Designing a minibinder against a mannose-6-phosphate isomerase domain

An exposed stretch of β-strands and loops poses an awkward chemical problem. Small hydrophobic side chains lie among lysines, an arginine and polar backbone groups, so a binder must cover the greasy patches without stranding the polar atoms beside them. Here that surface belongs to a mannose-6-phosphate isomerase type II C-terminal domain-containing protein from a marine sediment metagenome.

Target sequence: MSQEVTRPWGSYRVLETGENYQIKILTINPKSRLSDQRHKYRGETWTPVNGVLKVNLQEHVTPIAPGRSLSIERGAWHRLENQSNNPIQVIEIQYGTNFDENDVERRADDYGRVD

Starting helical minibinder, 94 residues: NLKGLPPSDLGLILLKEFGKDFSEDEQLVLYFIRFINVDILEEVGDPSEVEMTEKQYQHVLKFAKSQGVSKKMAKKLIKDFSKAFKKFMKEYLN

Folding the sequences together gives this model.
Amino acid sequence: MSQEVTRPWGSYRVLETGENYQIKILTINPKSRLSDQRHKYRGETWTPVNGVLKVNLQEHVTPIAPGRSLSIERGAWHRLENQSNNPIQVIEIQYGTNFDENDVERRADDYGRVD
Amino acid sequence: NLKGLPPSDLGLILLKEFGKDFSEDEQLVLYFIRFINVDILEEVGDPSEVEMTEKQYQHVLKFAKSQGVSKKMAKKLIKDFSKAFKKFMKEYLN
């Protein structure tokens, strides 16, 4: 089992890495959101396991819930938010050729990680 | 005590009570309506001024269709939940 990686909004763990994919489980703290970000080399699909999450995708808001998924194209601005009082877990499937954690551009972040 | 809670918390409390007798798909449409109404409220500050744009309204209808919720039901959810939302926020916000 890979190690849990802590972030200001919660944590994640890499479940599997293949040649053209990586699978993570994210745990998003109550009342927390990820940065508004995009990735140069990968796209993503999100499926929550235990709650409804708010997604800003480019310029639109949409919910995602267990039993549904949302695909995020390479280069698209996206932000994932947990507005509930419970931690919510999300399965994230990444597709592409490069899954480096430094492949991230942020335009908004509650924790000051924007350059 | 509901007074002092932020709009997102109040909105979720209202959604769970208002939505309890609706289907899972209809409740998901209510989540979308809630997210839009809370976002507008946080921008305008005054619950009486919370109004979806035509673009937002059409996005909710398109989303509802994708979830198997009829256009007629989606319009009812927007109307009825938004009315309840304004009343609830006038009572408990700040």
């Amino acid at each position: 089992m890979s190690q849990e990686v802590t972030r200001p909004w919660g944590s994640y763990r890499v479940l599997e890495t293949g040649e053209n994919y990586q699978i993570k489980i994210l745990t998003i703290n109550p009342k927390s959101r990820l940065s508004d970000q995009r990735h140069k080399y990968r796209g993503e699909t999100w499926t929550p396991v235990n709650g409804v999450l708010k997604v800003n995708l480019q310029e639109h808001v949409t919910p995602i819930a267990p039993g549904r998924s949302l695909s995020i194209e390479r280069g698209a601005w996206h932000r994932l938010e947990n507005q509930s009082n419970n931690p919510i877990q999300v399965i994230e499937i990444q597709y592409g050729t490069n899954f480096d954690e430094n492949d991230v551009e942020r335009r908004a972040d509650d924790y000051g990680r924007v350059d | 005590n509901l007074k002092g809670l932020p709009p997102s918390d109040l909105g979720l409390i209202l959604l769970k009570e208002f939505g309890k007798d609706f289907s899972e798909d209809e409740q998901l449409v209510l989540y979308f309506i809630r997210f839009i109404n809370v976002d507008i409220l946080e921008e305008v500050g005054d619950p009486s001024e919370v109004e979806m744009t035509e673009k937002q309204y059409q996005h909710v209808l398109k989303f509802a269709k994708s979830q198997g919720v009829s256009k007629k039901m989606a319009k009812k959810l927007i109307k009825d939940f938004s009315k309840a939302f304004k009343k609830f926020m006038k009572e408990y916000l700040n």

All structures and binding effects here are computed, not measured. Each variant is made from the template, the best design so far, and compared with it. Residues belong to the binder unless marked as the target's.

1. D9E+F32W+F35N. Asp9 on helix 1 forms a salt bridge with target Lys31. On helix 2, Phe32 covers target Val61 and Pro63, while Phe35 lies against target Leu53, Lys54, Pro63 and Gln83. Predicted binding is greatly reduced, and no reliable complex emerges. Trading the broad Phe35 ring for a small amide is a plausible cause.

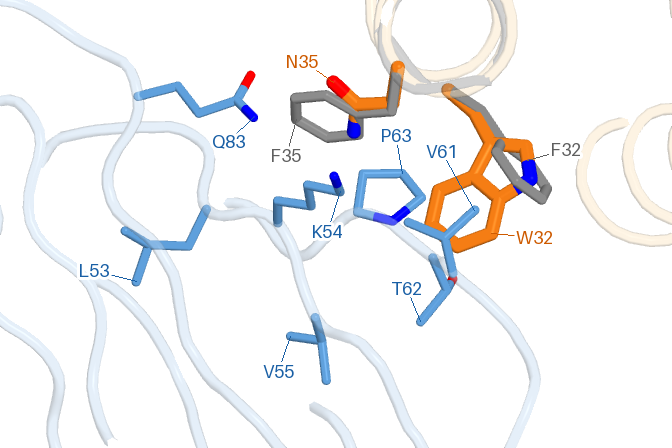
F35N and F32W with target Lys54, Val61 and Pro63; old side chains are gray, new ones orange and target residues blue. Each close-up shows one of several predicted models, with close polar atoms joined by dashes; a bond that most other predictions lack is treated as absent in the text.

2. L12K+F32N+E49K. Leu12 on helix 1 rests against target Ser84, Phe32 covers target Val61 and Pro63, and loop residue Glu49 has no lasting target contact. Predicted binding is greatly improved, and this becomes the template. Asn32 keeps the proline contact and hydrogen-bonds to the backbone of target Val61, as His59 now does too. Tyr31 reaches target Pro63 and Ile36 meets target Val61, although Leu28 loses target Val52 and Arg34 loses target Gln83. Lys12 only grazes the target and Lys49 stays clear, so the smaller residue at 32 may be what lets the helices settle against the strand.

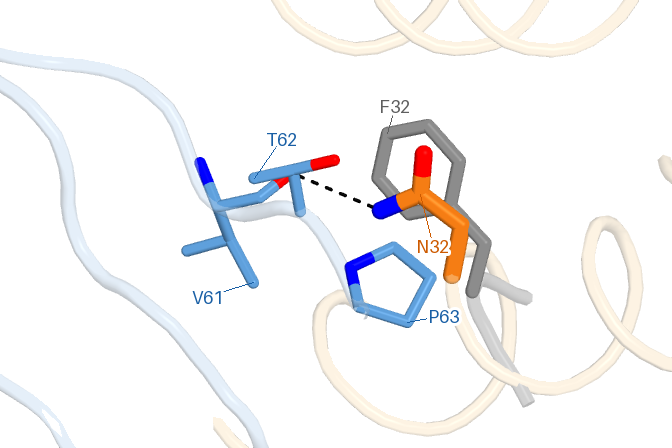
F32N with target Val61, Thr62 and Pro63.

3. L28N+I36V+D39L. Along helix 2, Leu28 contacts target Pro63, Ala65 and Arg68, Ile36 touches target Val61, and Asp39 pairs with target Lys54. The result is a large reduction in predicted binding, with no dependable docking. Giving up hydrophobic surface and a charge partner together is probably too costly.

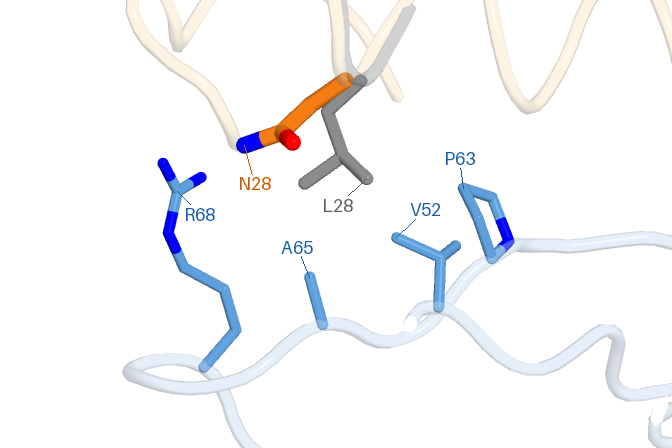
L28N with target Pro63, Ala65 and Arg68.

4. Y31E+F63L+Q67F. Tyr31 on helix 2 covers target Val52 and Pro63. From helix 3, Phe63 meets the same proline and Gln67 hydrogen-bonds to target Arg68. Predicted binding is sharply reduced. The binder shifts: Glu31 and Leu63 merely brush target Gln58 and Arg38, Phe67 finds no partner, and Asn32 loses its backbone bond. The two original rings may hold the binder in register.

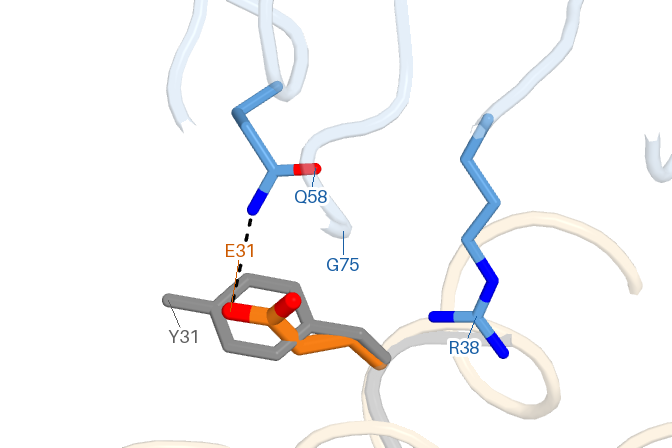
Y31E with target Arg38, Gln58 and Gly75.

5. N32L+N37L+K62S. Asn32 bonds to the backbone of target Val61, while Asn37 (helix 2) and Lys62 (helix 3) lie outside the interface. Predicted binding is essentially unchanged, so the template stays. Leu32 nestles against target Val61 and Pro63, and Arg34 regains target Gln83, while Leu28 and Phe35 lose some packing. Hydrophobic contact at 32 can apparently stand in for the hydrogen bond.

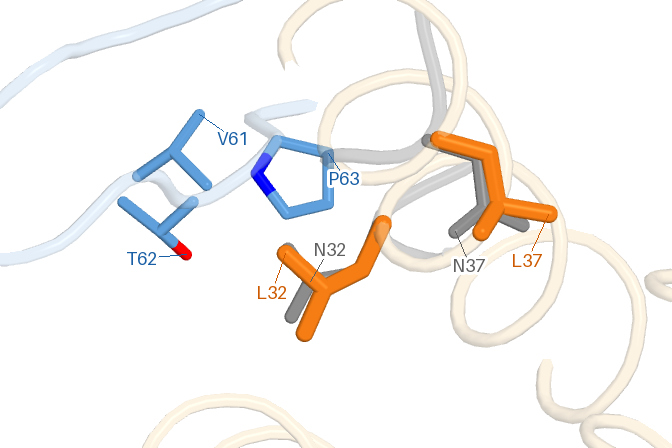
N32L and N37L with target Val61, Thr62 and Pro63.

6. D25A+F35N+Q67V. Asp25 on helix 2 and Gln67 make polar contacts with target Arg68, and Phe35 spans target Val52, Leu53, Lys54, Pro63 and Gln83. Predicted binding is much reduced, leaving the binder's position uncertain. Neither alanine nor valine can hydrogen-bond through its side chain, which likely compounds the loss of the ring.

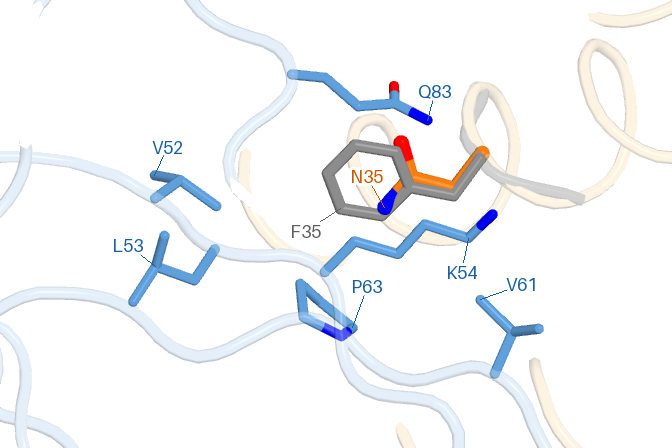
F35N with target Leu53, Lys54, Pro63 and Gln83.

7. F35M+K55R+F63W. Phe35 and Phe63 both touch target Pro63, and Lys55 on helix 3 leans on target His60. These replacements strongly reduce predicted binding and give no convincing complex. Each keeps its broad chemical class, which suggests that shape matters too.

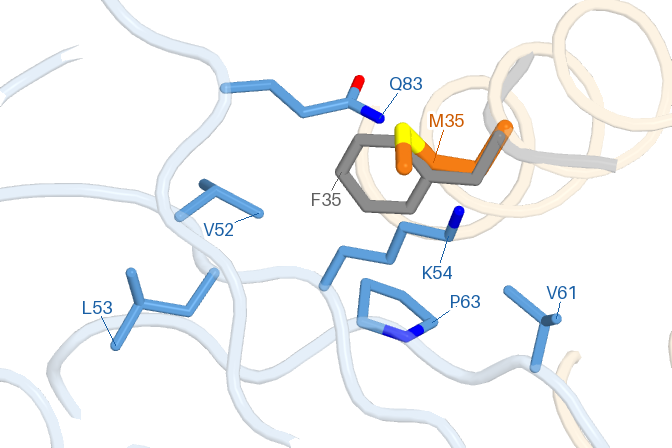
F35M with target Leu53, Lys54 and Pro63.

8. E24A+L28Q+K55E. Glu24 on helix 2 skims target Arg68, Leu28 contacts target Pro63, Ala65 and Arg68, and Lys55 meets target His60. Predicted binding is greatly reduced, and the docking is unresolved. A polar amide may suit Leu28's largely nonpolar seat poorly, though the charge reversal at 55 could also contribute.

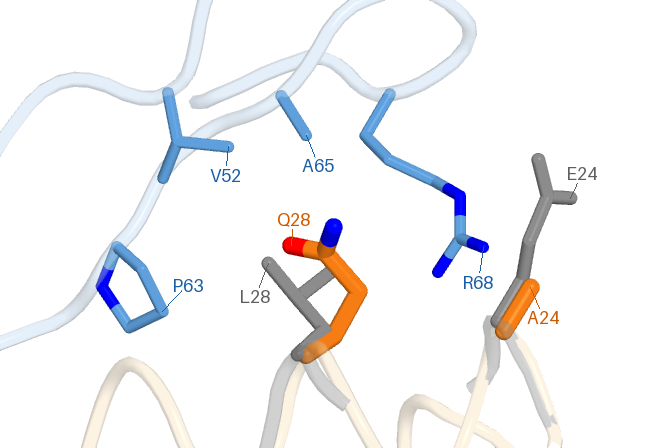
L28Q and E24A with target Pro63, Ala65 and Arg68.

9. D9Q+Y31R+F35V. Asp9 pairs with target Lys31, while Tyr31 and Phe35 share target Val52 and Pro63. A steep reduction in predicted binding follows, without a trustworthy structure. The variant strips aromatic cover and grows more positive beside a basic surface, and either could hurt.

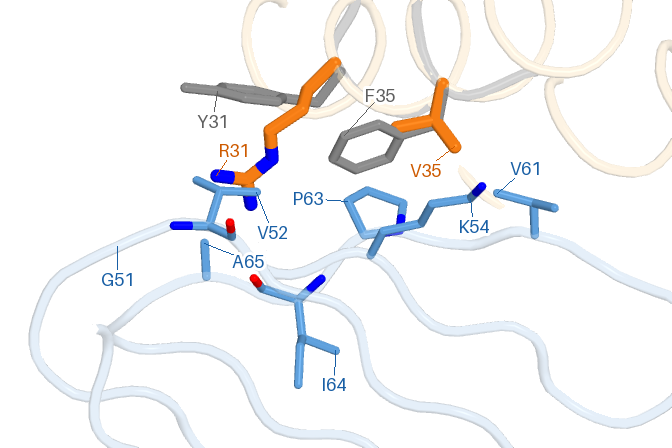
F35V and Y31R with target Val52, Lys54 and Pro63.

10. K12F+L30G+N32K. Lys12 grazes target Ser84 and Asn85, Leu30 on helix 2 has no persistent target contact, and Asn32 bonds to target Val61. Predicted binding is severely reduced, and the binder cannot be placed reliably. Glycine may weaken the helix, and a long, charged lysine may fit badly against the strand.

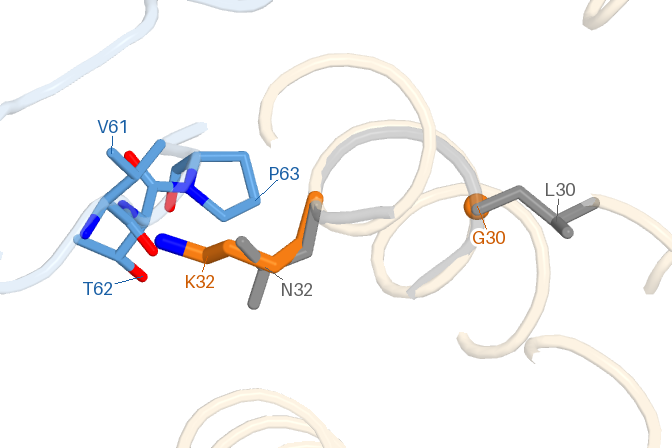
N32K and L30G with target Val61, Thr62 and Pro63.

11. D9H+L28I+F63V. Asp9 bridges to target Lys31, and Leu28 and Phe63 both contact target Pro63. Here predicted binding is far reduced, with no clear binding mode. The β-branched replacements may fail to reproduce the packing, and histidine offers the lysine no negative charge.

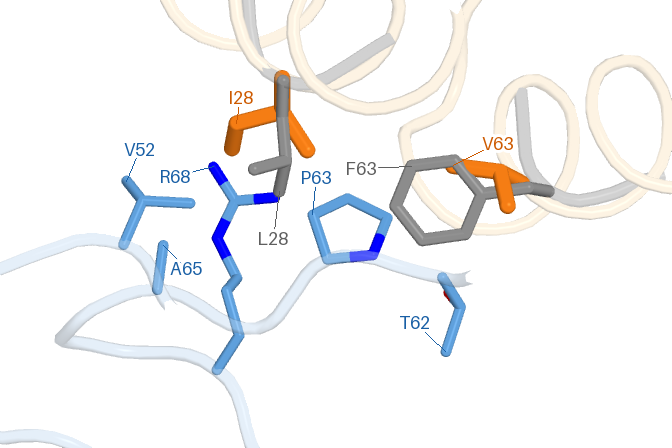
L28I and F63V with target Val52, Pro63 and Ala65.

12. L28W+F35W+F63L. Leu28, Phe35 and Phe63 all converge on target Pro63. Predicted binding is heavily reduced, and no credible complex results. All three remain hydrophobic, so crowding by the indoles or loss of the ring at 63 seems the likelier explanation.

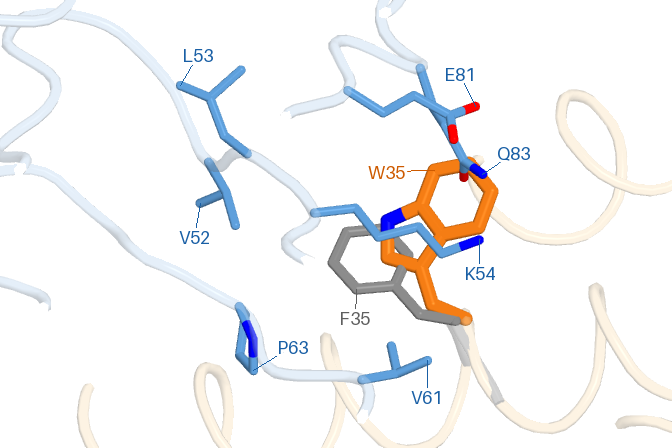
F35W with target Lys54, Pro63, Glu81 and Gln83.

13. D9S+K12R+F63L. Asp9 pairs with target Lys31, Lys12 brushes target Ser84 and Asn85, and Phe63 rests on target Pro63. The combination greatly reduces predicted binding and leaves the orientation undefined. Helix 2 is untouched, so it appears to need support from the flanking helices.

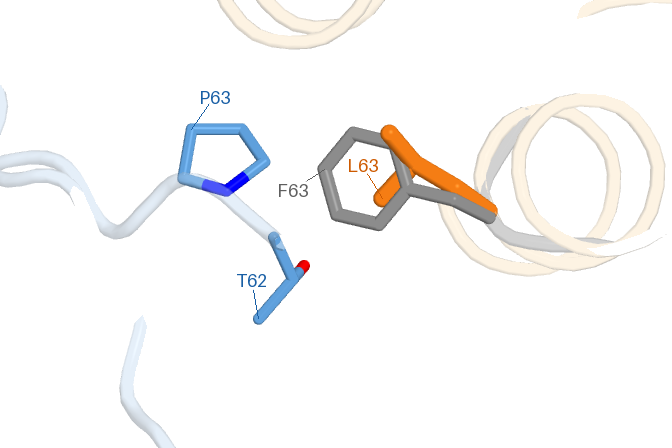
F63L with target Thr62 and Pro63.

14. E24K+K62S+Q67L. Glu24 skims target Arg68, Gln67 hydrogen-bonds to it, and Lys62 is off the interface. Predicted binding is improved, making this the template. Leu67 lies against the arginine, while Lys24 and Ser62 have no stable target contact. Leu28 trades target Arg68 for target Val52, which Phe35 releases, and Arg34 bonds to target Gln83 again. K62S also appeared in the neutral variant 5, so leucine packing on the arginine is an attractive explanation, though it is not isolated.

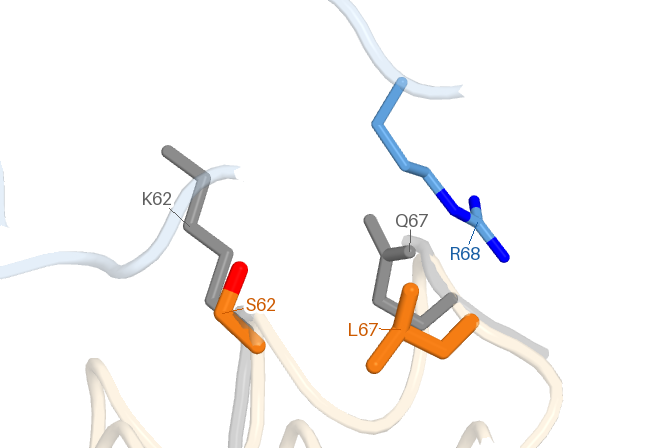
Q67L and K62S with target Arg68.

15. D25V+N32V+F35Y. Asp25 pairs with target Arg68, Asn32 bonds to target Val61, and Phe35 covers target Leu53, Lys54, Pro63 and Gln83. Predicted binding is drastically reduced, with no secure placement. The valines remove polar partners and are poor helix formers, and tyrosine's hydroxyl may lack room.

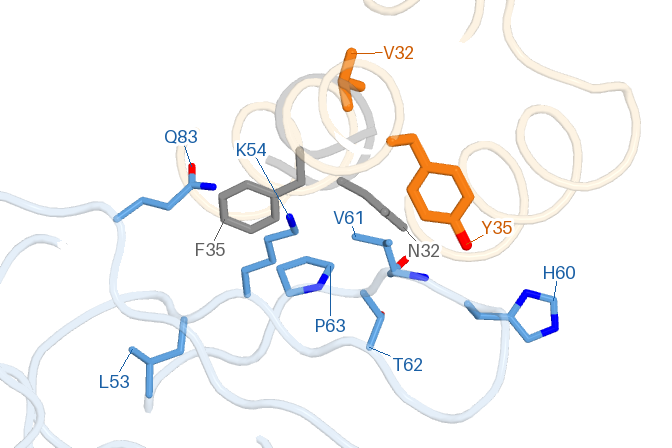
F35Y and N32V with target Lys54, Val61 and Pro63.

16. D9E+R34Y+F35M. Asp9 pairs with target Lys31, and Arg34 on helix 2 bonds to target Gln83, which Phe35 also touches. There is a large reduction in predicted binding. Glu9 keeps the salt bridge, Tyr34 hardly reaches the glutamine, and Met35 contacts target Lys54, Val61 and Pro63 but misses target Leu53 and Gln83. New links from Lys12 to the backbone of target Gln83 and from Lys55 to target Glu59 apparently cannot repay those losses.

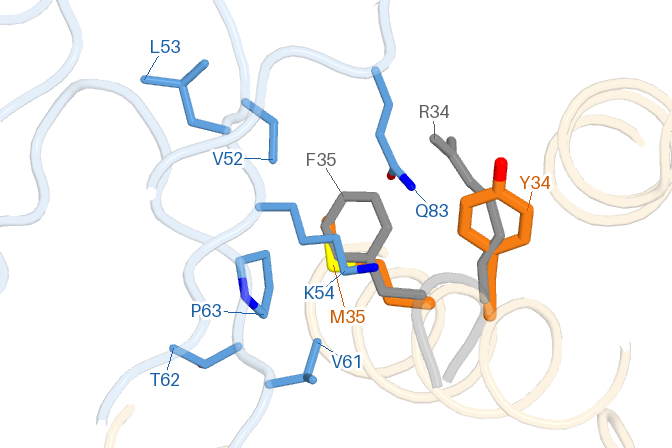
F35M and R34Y with target Lys54, Val61, Pro63 and Gln83.

17. K12S+N32S+L67F. Lys12 grazes target Ser84 and Asn85, Asn32 engages target Val61 and Pro63, and Leu67 lies against target Arg68. Predicted binding is reduced. Phe67 still meets the arginine, but Ser12 loses touch and Leu28 leaves target Val52. Ser32 keeps only the proline contact, and is perhaps too short to supply either asparagine's bond or leucine's packing.

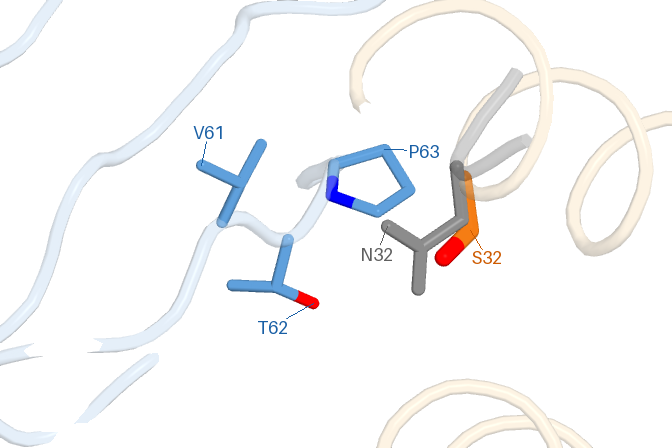
N32S with target Val61, Thr62 and Pro63.

18. D9E+I36W+F63I. Asp9 pairs with target Lys31, Ile36 touches target Val61, and Phe63 covers target Pro63. Predicted binding is greatly reduced, without a well-defined complex. Glu9 kept its bridge in variant 16, so suspicion falls more on the bulk at 36 and the missing ring at 63.

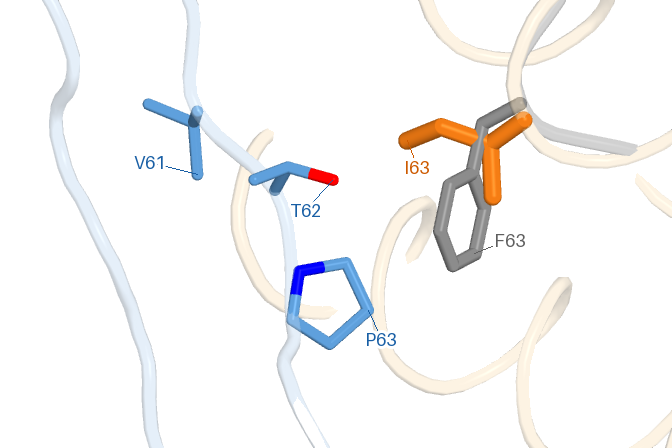
F63I with target Val61, Thr62 and Pro63.

The best design is variant 14, which carries L12K+E24K+F32N+E49K+K62S+Q67L. Its interface is confidently modelled, and its predicted binding is greatly improved over the start.

Final sequence: NLKGLPPSDLGKILLKEFGKDFSKDEQLVLYNIRFINVDILEEVGDPSKVEMTEKQYQHVLSFAKSLGVSKKMAKKLIKDFSKAFKKFMKEYLN

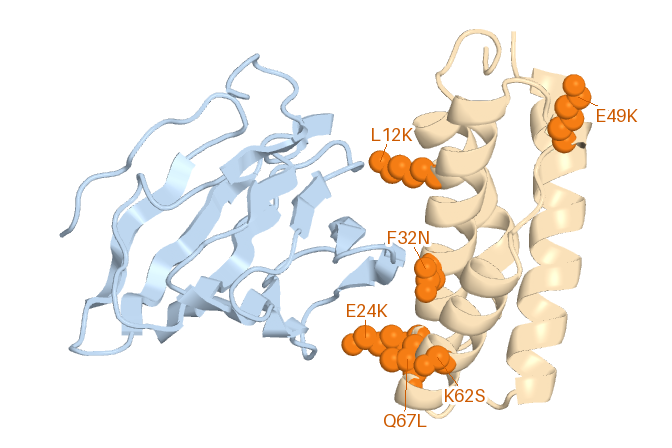
The final complex, with the target pale blue, the binder pale orange and side chains that differ from the start as orange spheres.

The predictions favor a closely fitted hydrophobic collar around target Pro63, built from Leu28, Tyr31, Phe35 and Phe63, with Ile36 on target Val61. Position 32 does best with a medium-sized side chain, either asparagine to bond with the strand backbone alongside His59, or leucine to pack against the strand. At the rim, the favored design sets Asp9, Asp25 and Asp39 against target Lys31, Arg68 and Lys54 respectively, Arg34 against target Gln83, and Leu67 against target Arg68.

The predictions argue against making the collar polar, resizing its side chains or removing the rim's paired acids. Every variant that replaces Leu28, Tyr31, Phe35 or Phe63 fares far worse, although the replacements always come in groups, so each position's share remains an inference.